# Designing a minibinder for a PadR family regulator

The target is a PadR family transcriptional regulator from Halomarina oriensis, or possibly a single domain of it.

Target sequence: MNQLTGFQRDLLWTVADIQPAIGQEIKRELEEEGYEVVTHGRFYPNMDELVSAGLVEKHVQVPDLRTNTYTLTDEGHRVLEERKRWEADRANPPAQVTAD

Starting binder, 88 residues: HDLDKVPVPIVVIKPNGHRLFINMPYKYAKVDVIKRVLTEENGIKIKDERVVEDLVREIERRVEAGDYPPPPGSPEGVFILDLTGQQQ

Here is the predicted structure of the unmutated complex.
């Protein structure tokens, strides 16, 4: 239930990297990082799921809602820190620590 | 006139405790606009619309009296719409 898809995880990392950011900036950053085209129909439903999960905070800008900005919540940071540790443990096996 | 541009930062506390931030010039701080942002744009259900009416009345009272939030950079300068008691 709380598992993110690969796209949602990349989205969450992108928000963490460039926050506070509008949706257009986040889409552009994803495309620069290797996604070919991030459509409106893919981007916003996935972002809304992150907001609903309490991982991203939405800052609504009236009257131009295209300039809504997104930031990470504390829980969003925690989820990314857990993933970072998990990846580091797999990619960088510990040195021979039993030699102490 | 001059009041139309006064920034009105609102923090919505959703029934689940998560936050939604709404920023608008005073010109747009009306019940129908706020309701649309909450429901149509953000999927928040509101059963008792009086909470939005009360918020707008408080915004109007403070802005018209010159007792509105301080400039950006001050955390005390937000209006609170607490929805946790509405659905629970």
């Amino acid at each position: 239930m709380n598992q993110l898809t690969g796209f949602q995880r990349d989205l969450l990392w992108t928000v963490a990297d460039i926050q506070p950011a509008i949706g257009q900036e986040i889409k552009r950053e994803l495309e620069e990082e290797g996604y070919e085209v991030v459509t409106h129909g893919r981007f916003y439903p996935n972002m809304d799921e992150l907001v609903s999960a309490g991982l991203v905070e939405k800052h609504v800008q009236v009257p131009d809602l295209r300039t809504n900005t997104y930031t990470l919540t504390d829980e969003g940071h925690r989820v990314l820190e857990e993933r970072k540790r998990w990846e580091a443990d797999r990619a960088n096996p510990p040195a021979q620590v039993t030699a102490d | 006139h001059d009041l139309d541009k006064v920034p009105v930062p609102i923090v919505v506390i959703k029934p689940n405790g998560h936050r939604l931030f709404i920023n608008m010039p005073y010109k747009y701080a009306k019940v129908d606009v706020i309701k649309r942002v909450l429901t149509e744009e953000n999927g928040i259900k509101i059963k008792d619309e009086r909470v939005v009416e009360d918020l707008v009345r408080e915004i109007e009272r403070r802005v018209e009296a010159g007792d509105y939030p301080p400039p950006p950079g001050s955390p005390e300068g937000v209006f609170i719409l607490d929805l946790t008691g509405q659905q629970q």

The target's site runs from a helix (V51 to A53) through G54 to a strand (E57 to Q61) and a loop containing V62, P63, L65 and N68. The starting binder lays its second strand along the target strand and brings its first helix against the same region. All structures here are modelled, and every statement about binding is a computed prediction rather than a measurement. Substitutions are always in the binder, and each trial is compared with the reference, the best design so far.

Trial 1. N23F, M24F and N42Q together rank far worse than the starting design. In the reference, binder N23 makes backbone hydrogen bonds to target V60 and V62, M24 rests against target V62, and N42 hydrogen-bonds to target K58. Adjacent aromatic rings might crowd the paired strands, but the variant cannot be placed reliably, so the cause is unknown.

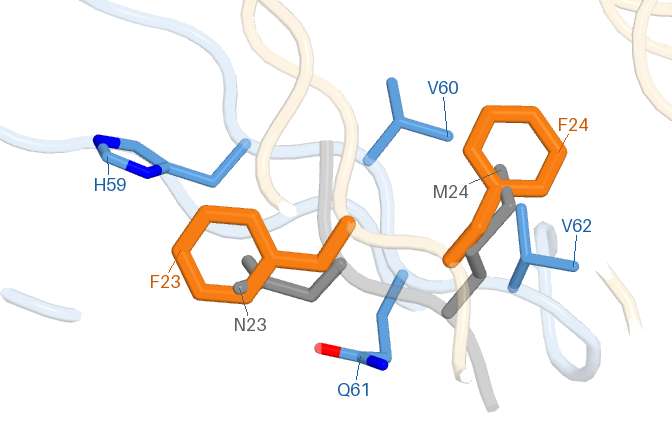
N23F and M24F near target H59, V60, Q61 and V62, with old side chains in gray, new ones in orange and target residues in blue. Throughout, dashed lines are the polar contacts of just the one model drawn; some don't hold up in repeat predictions, and the text doesn't count them.

Trial 2. R19G, F21L and P25F make a much poorer predicted binder. Binder R19 forms a salt bridge with target E57 in the reference, F21 lies against target E57 and H59, and P25 grazes target V62. Glycine cannot supply that salt bridge and tends to loosen strands. Without a dependable model of the complex, though, no single substitution can be blamed.

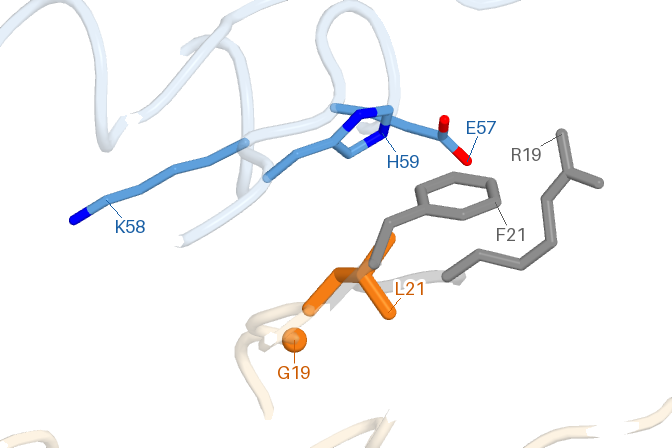
F21L and R19G beside target E57, K58 and H59.

Trial 3. R19Q, I22S and E41L are predicted to be severely damaging. They remove the charge facing target E57, the hydrophobic side chain against target V60, and the helix glutamate beside target L65. Any of these could matter, and the variant's position on the target is too uncertain to tell them apart.

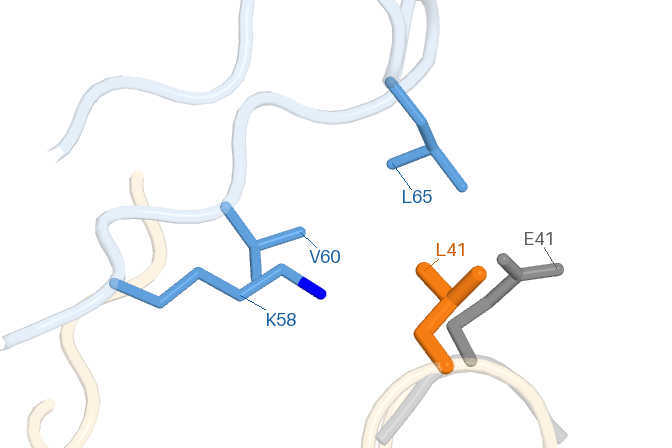
E41L near target K58, V60 and L65, with the variant laid onto the earlier design's pose.

Trial 4. F21T is predicted to be tolerated, ranking about level with the starting design, which remains the reference. Threonine keeps the backbone hydrogen bonds to target K58 and V60. It gives up the ring's contact with target E57 but adds a hydrogen bond to target H59, while binder N23 gains contact with target Q61. A small polar residue that suits a strand appears to be a fair exchange for the ring.

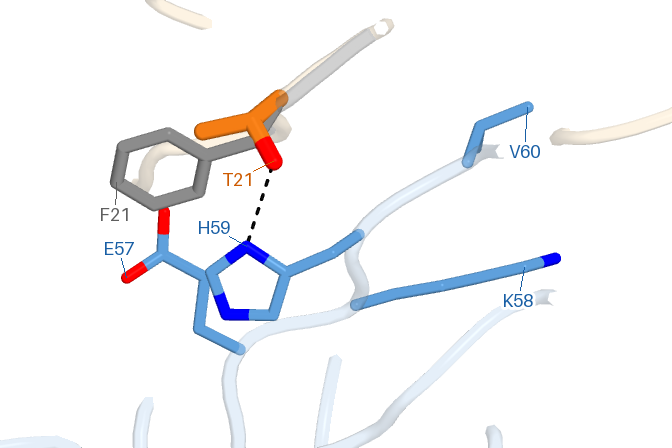
F21T alongside target E57, K58, H59 and V60.

Trial 5. K14A, F21T and N42M rank better and become the new reference. Binder A14 drops a faint contact with target V51, T21 again hydrogen-bonds to target H59, and M42 trades a hydrogen bond to target K58 for hydrophobic contact with target V60. Binder E41 gains a salt bridge to target K58 and H18 a hydrogen bond to the target G54 backbone, while L20 leaves target K58 and V60. Since F21T alone changes little, the gain probably needs at least one of the other substitutions.

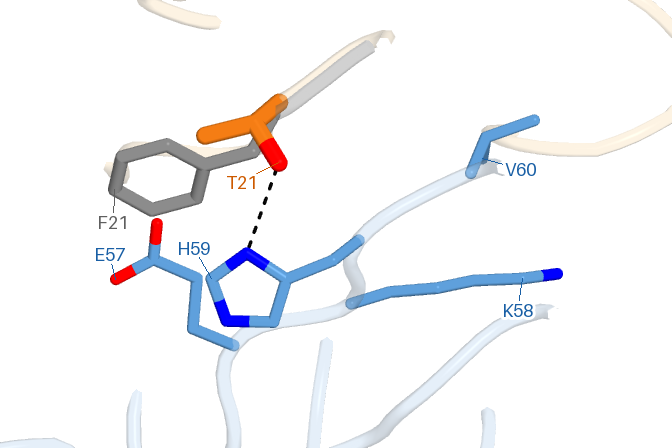
F21T with target E57, K58, H59 and V60 drawn.

Trial 6. L20P, T21I and E41V are predicted to diminish binding sharply, and no trustworthy complex emerges. Proline, replacing a leucine that touches target V51, lacks a backbone NH and fits poorly in a strand. Isoleucine lacks threonine's hydroxyl for bonding to target H59. Valine can replace neither the salt bridge from binder E41 to target K58 nor its hydrogen bond to target N68. Each is a plausible cause.

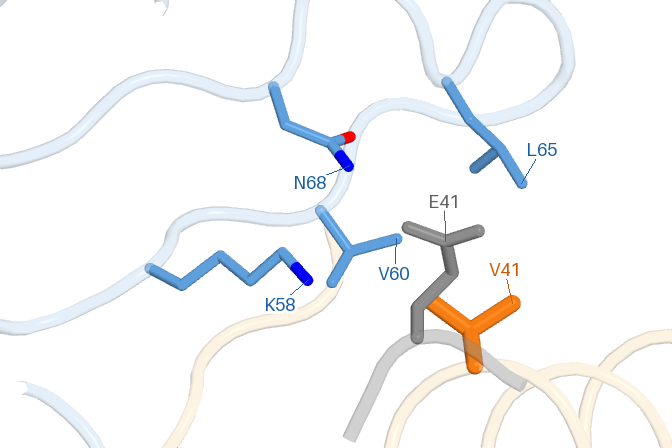
E41V among target K58, V60, L65 and N68.

Trial 7. With H18Q, N23H and E41Y, the design ranks far worse. Binder Q18 loses histidine's hydrogen bonds to the backbone of target S52 and G54. H23 preserves the strand pairing and hydrogen-bonds to target H59, but T21 loses its own bond to that residue. Y41 retains only the contact with target L65, and V37 leaves target V60. Strand pairing apparently cannot make up for the losses around it.

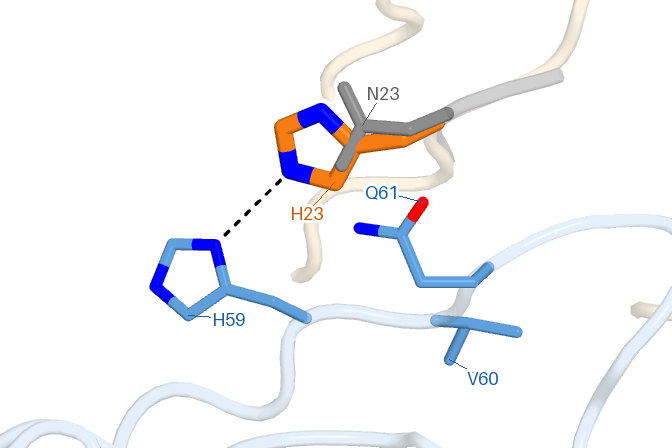
N23H next to target H59, V60 and Q61.

Trial 8. R19N, T21D and V37A are predicted to be very harmful. The shorter binder N19 hardly reaches target E57, and A37 only skims target V60 and V62. D21 still hydrogen-bonds to target H59, but it loses the backbone pairing with target K58 and puts a negative charge near target E57. Binder H18 also loses its hydrogen bonds. Repulsion and a looser fit may both contribute, despite a new contact between binder I22 and target V60.

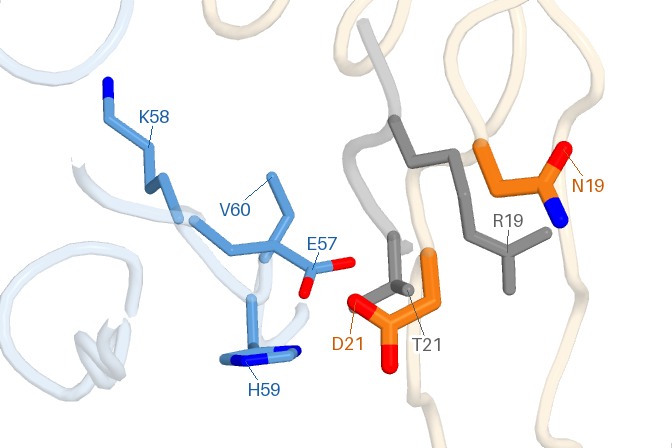
T21D and R19N facing target E57, K58, H59 and V60.

Trial 9. N23S, P25V and E41K give a far poorer predicted binder, with no reliable placement on the target. Serine shortens the side chain that meets target Q61, and valine replaces a proline at the fringe of target V62 and P63. E41K turns the salt-bridge partner of target K58 into a like charge, an obvious suspect that this trial does not isolate.

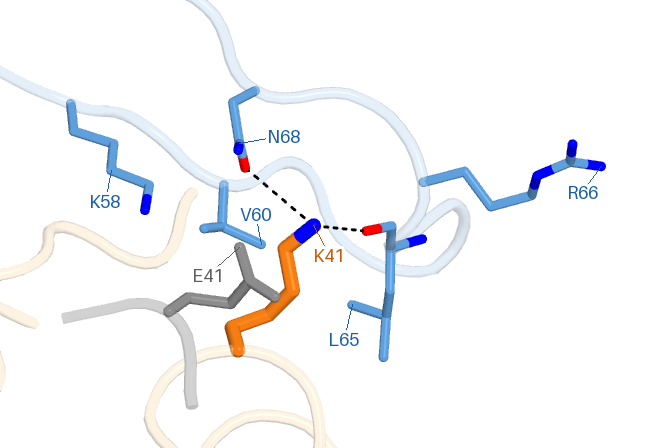
E41K near target K58, V60, L65, R66 and N68.

Trial 10. H18L ranks worse. Binder H18 sits against target A53 and G54 and hydrogen-bonds to the backbone of target S52 and G54, whereas leucine keeps only the contact with G54. Helix ends expose backbone groups that need polar partners, which likely explains why a purely hydrophobic side chain serves less well here.

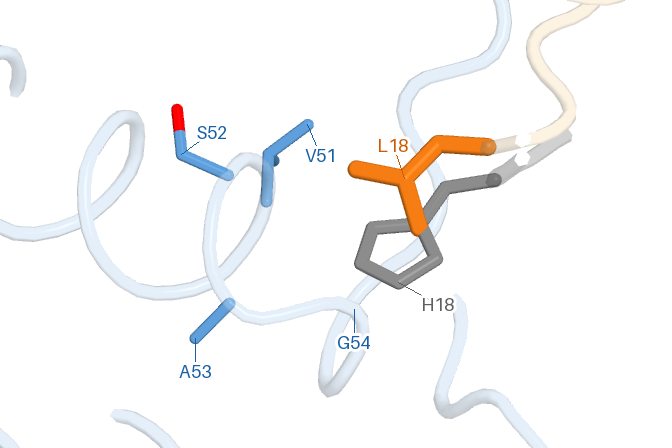
H18L beside target V51, S52, A53 and G54.

Trial 11. M42R is predicted to diminish binding. Methionine lies against target V60, while arginine only brushes a different patch, target P45, D48, E49 and S52. Binder H18 loses its hydrogen bonds to the target backbone, although T21 gains one to target E57. The binder seems to shift, exchanging a hydrophobic fit for a loose approach to acidic residues.

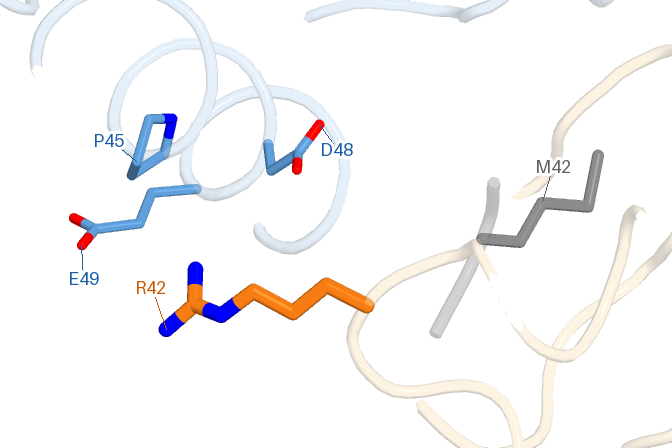
M42R near target P45, D48 and E49, with the old binder laid onto the new pose.

Trial 12. R19F, P25V and V33I rank far below the reference. Binder F19 makes only marginal contact with target E57, V25 has no lasting target contact, and I33 grazes target V62 as valine did. Binder H18 loses its hydrogen bond to target G54. A nonpolar ring is a poor match for glutamate, though the other substitutions may share the cost.

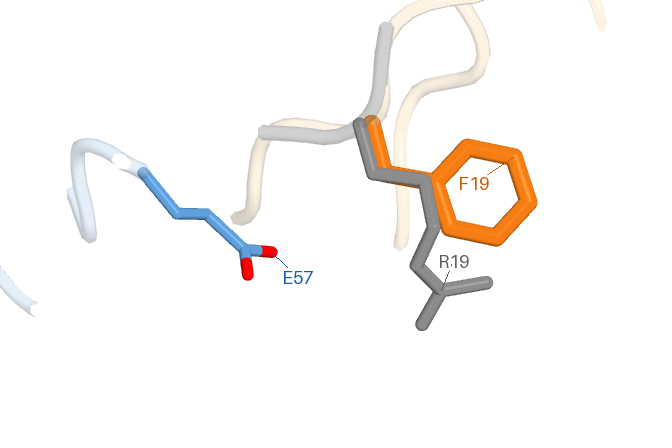
R19F opposite target E57.

Trial 13. L20A, M24P and M42Q are predicted to be highly damaging. They replace the hydrophobic side chains that meet target V51, V62 and V60, respectively, and proline may also distort the binder's pairing strand. These remain inferences, because the variant has no dependable bound arrangement.

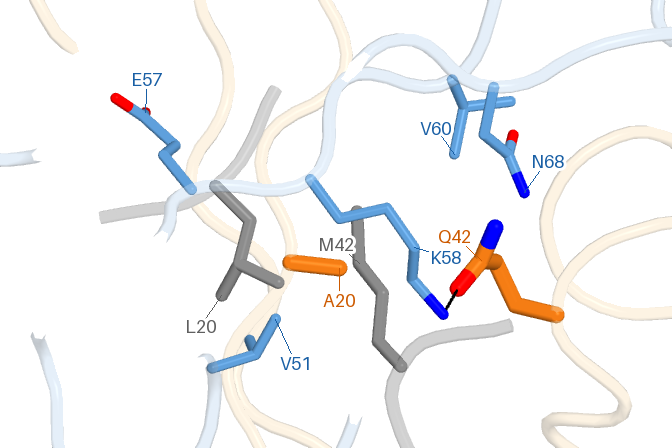
L20A and M42Q with target V51, E57, K58, V60 and N68.

Trial 14. L20F, R36K and I80R are predicted to boost binding, and all are carried into the new reference. Binder F20 keeps leucine's contact with target V51 and extends to target K58, whose long hydrocarbon stem can accommodate a ring. Positions 36 and 80 make no persistent target contact before or after, and binder H18 loses its hydrogen bond to target G54. The ring is the most visible explanation, but it is not tested apart from the others.

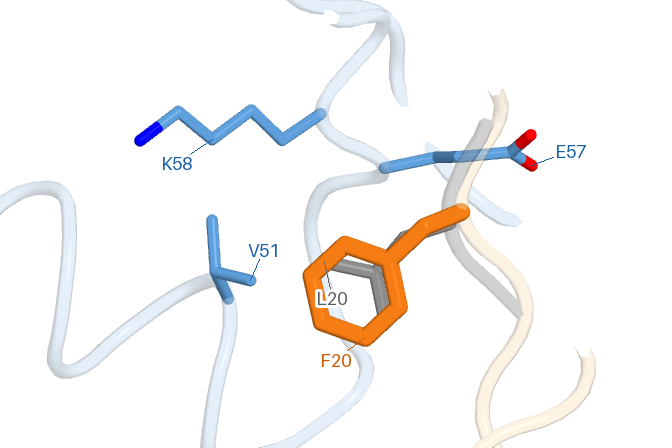
L20F near target V51, E57 and K58.

Trial 15. F20H yields a poorer predicted binder. Where phenylalanine rests against target V51 and K58, histidine only lightly touches these residues and target E57. This suggests that the position prefers a hydrophobic ring to a smaller, more polar one.

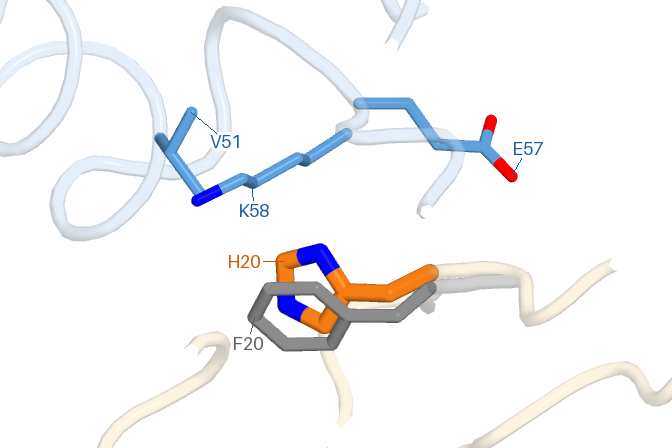
F20H beside target V51, E57 and K58.

Trial 16. P25L is predicted to be harmless, ranking about the same, and is not kept. Proline's slight contact with target V62 disappears. Binder M42 gains contact with target K58, while F20 loses its contacts with target V51 and K58. Position 25 seems to add little to the interface directly.

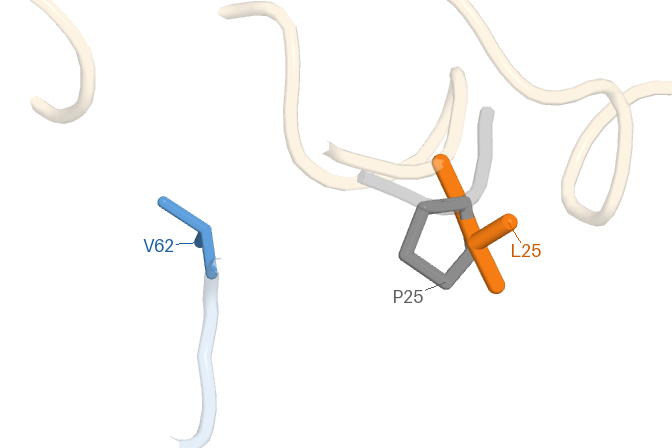
P25L near target V62.

Trial 17. V78D is predicted to be advantageous and joins the reference. This binder loop position has no stable target contact with either side chain. Elsewhere, binder N16 and N23 gain hydrogen bonds to the backbone of target S52 and V60, respectively, and M42 meets target K58, while F20 loses contact with target V51 and K58. The effect is presumably indirect, and the contacts do not reveal how it arises.

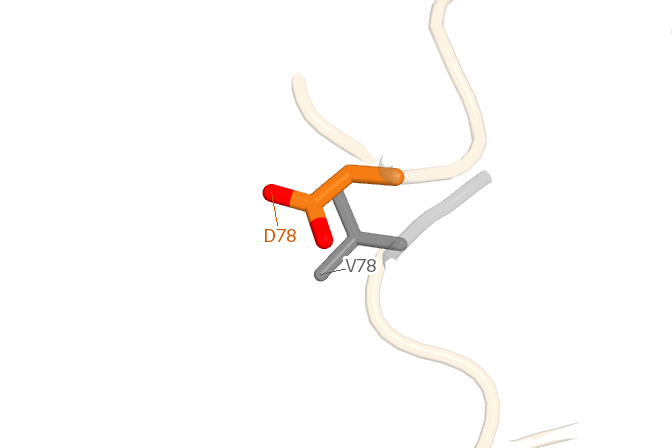
V78D, with no target residue close enough to be drawn.

Trial 18. R19H, Y28M and V37Q rank far worse, and the complex cannot be modelled with confidence. Histidine, shorter and mostly neutral, is unlikely to sustain arginine's salt bridge to target E57. Methionine removes the ring lying against target V62 and P63, and glutamine puts a polar group by target V60. Their separate effects are unknown.

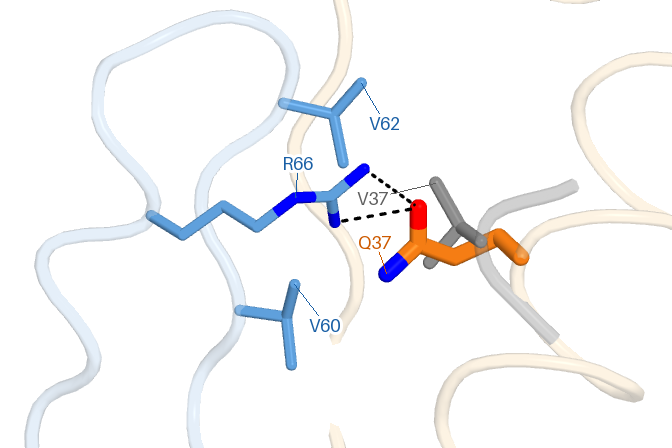
V37Q near target V60, V62 and R66.

Trial 19. D32E leaves the ranking essentially unchanged and is not adopted. Neither side chain at this binder helix position makes a consistent target contact, and the charge is preserved, so little change is expected.

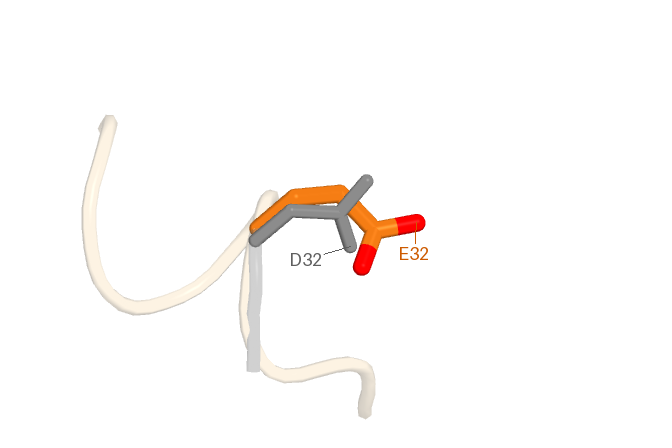
D32E, with no target residue near enough to be shown.

The best design comes from trial 17 and carries K14A, L20F, F21T, R36K, N42M, V78D and I80R. It ranks far better than the start, and its interface is predicted with confidence.

Final sequence: HDLDKVPVPIVVIAPNGHRFTINMPYKYAKVDVIKKVLTEEMGIKIKDERVVEDLVREIERRVEAGDYPPPPGSPEGDFRLDLTGQQQ

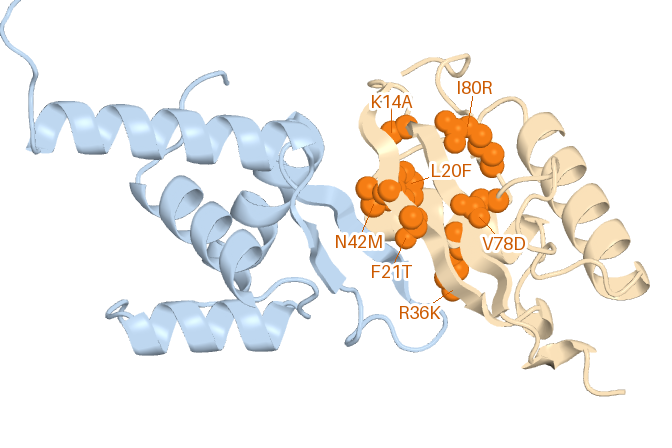
The whole final complex, with the target in pale blue, the binder in pale orange and side chains that differ from the start as orange spheres.

The predictions favor a binder strand whose positions 21 and 23 pair with the backbone of target K58, V60 and V62. Threonine or phenylalanine serves at 21, and asparagine at 23 also reaches target Q61. At the end of the target helix, they favor polar side chains: binder N16 hydrogen-bonds to target S52, and histidine outranks leucine at 18.

The favored designs match charges, with binder R19 facing target E57 and binder E41 engaging target K58 and N68. They also cover target V60, V62 and P63 with binder V37, M24 and Y28. Support for these choices is less direct, since they are only changed in combination. Single substitutions favor methionine over arginine at 42, phenylalanine over histidine at 20 (although that ring has no firm target contact in the final model), and aspartate over valine at 78, away from the interface.

The predictions argue against proline at binder positions 20 and 24, negative charge near target E57, positive charge facing target K58, and smaller or more polar replacements at the hydrophobic contacts, with the caution that most of these also come from combined substitutions.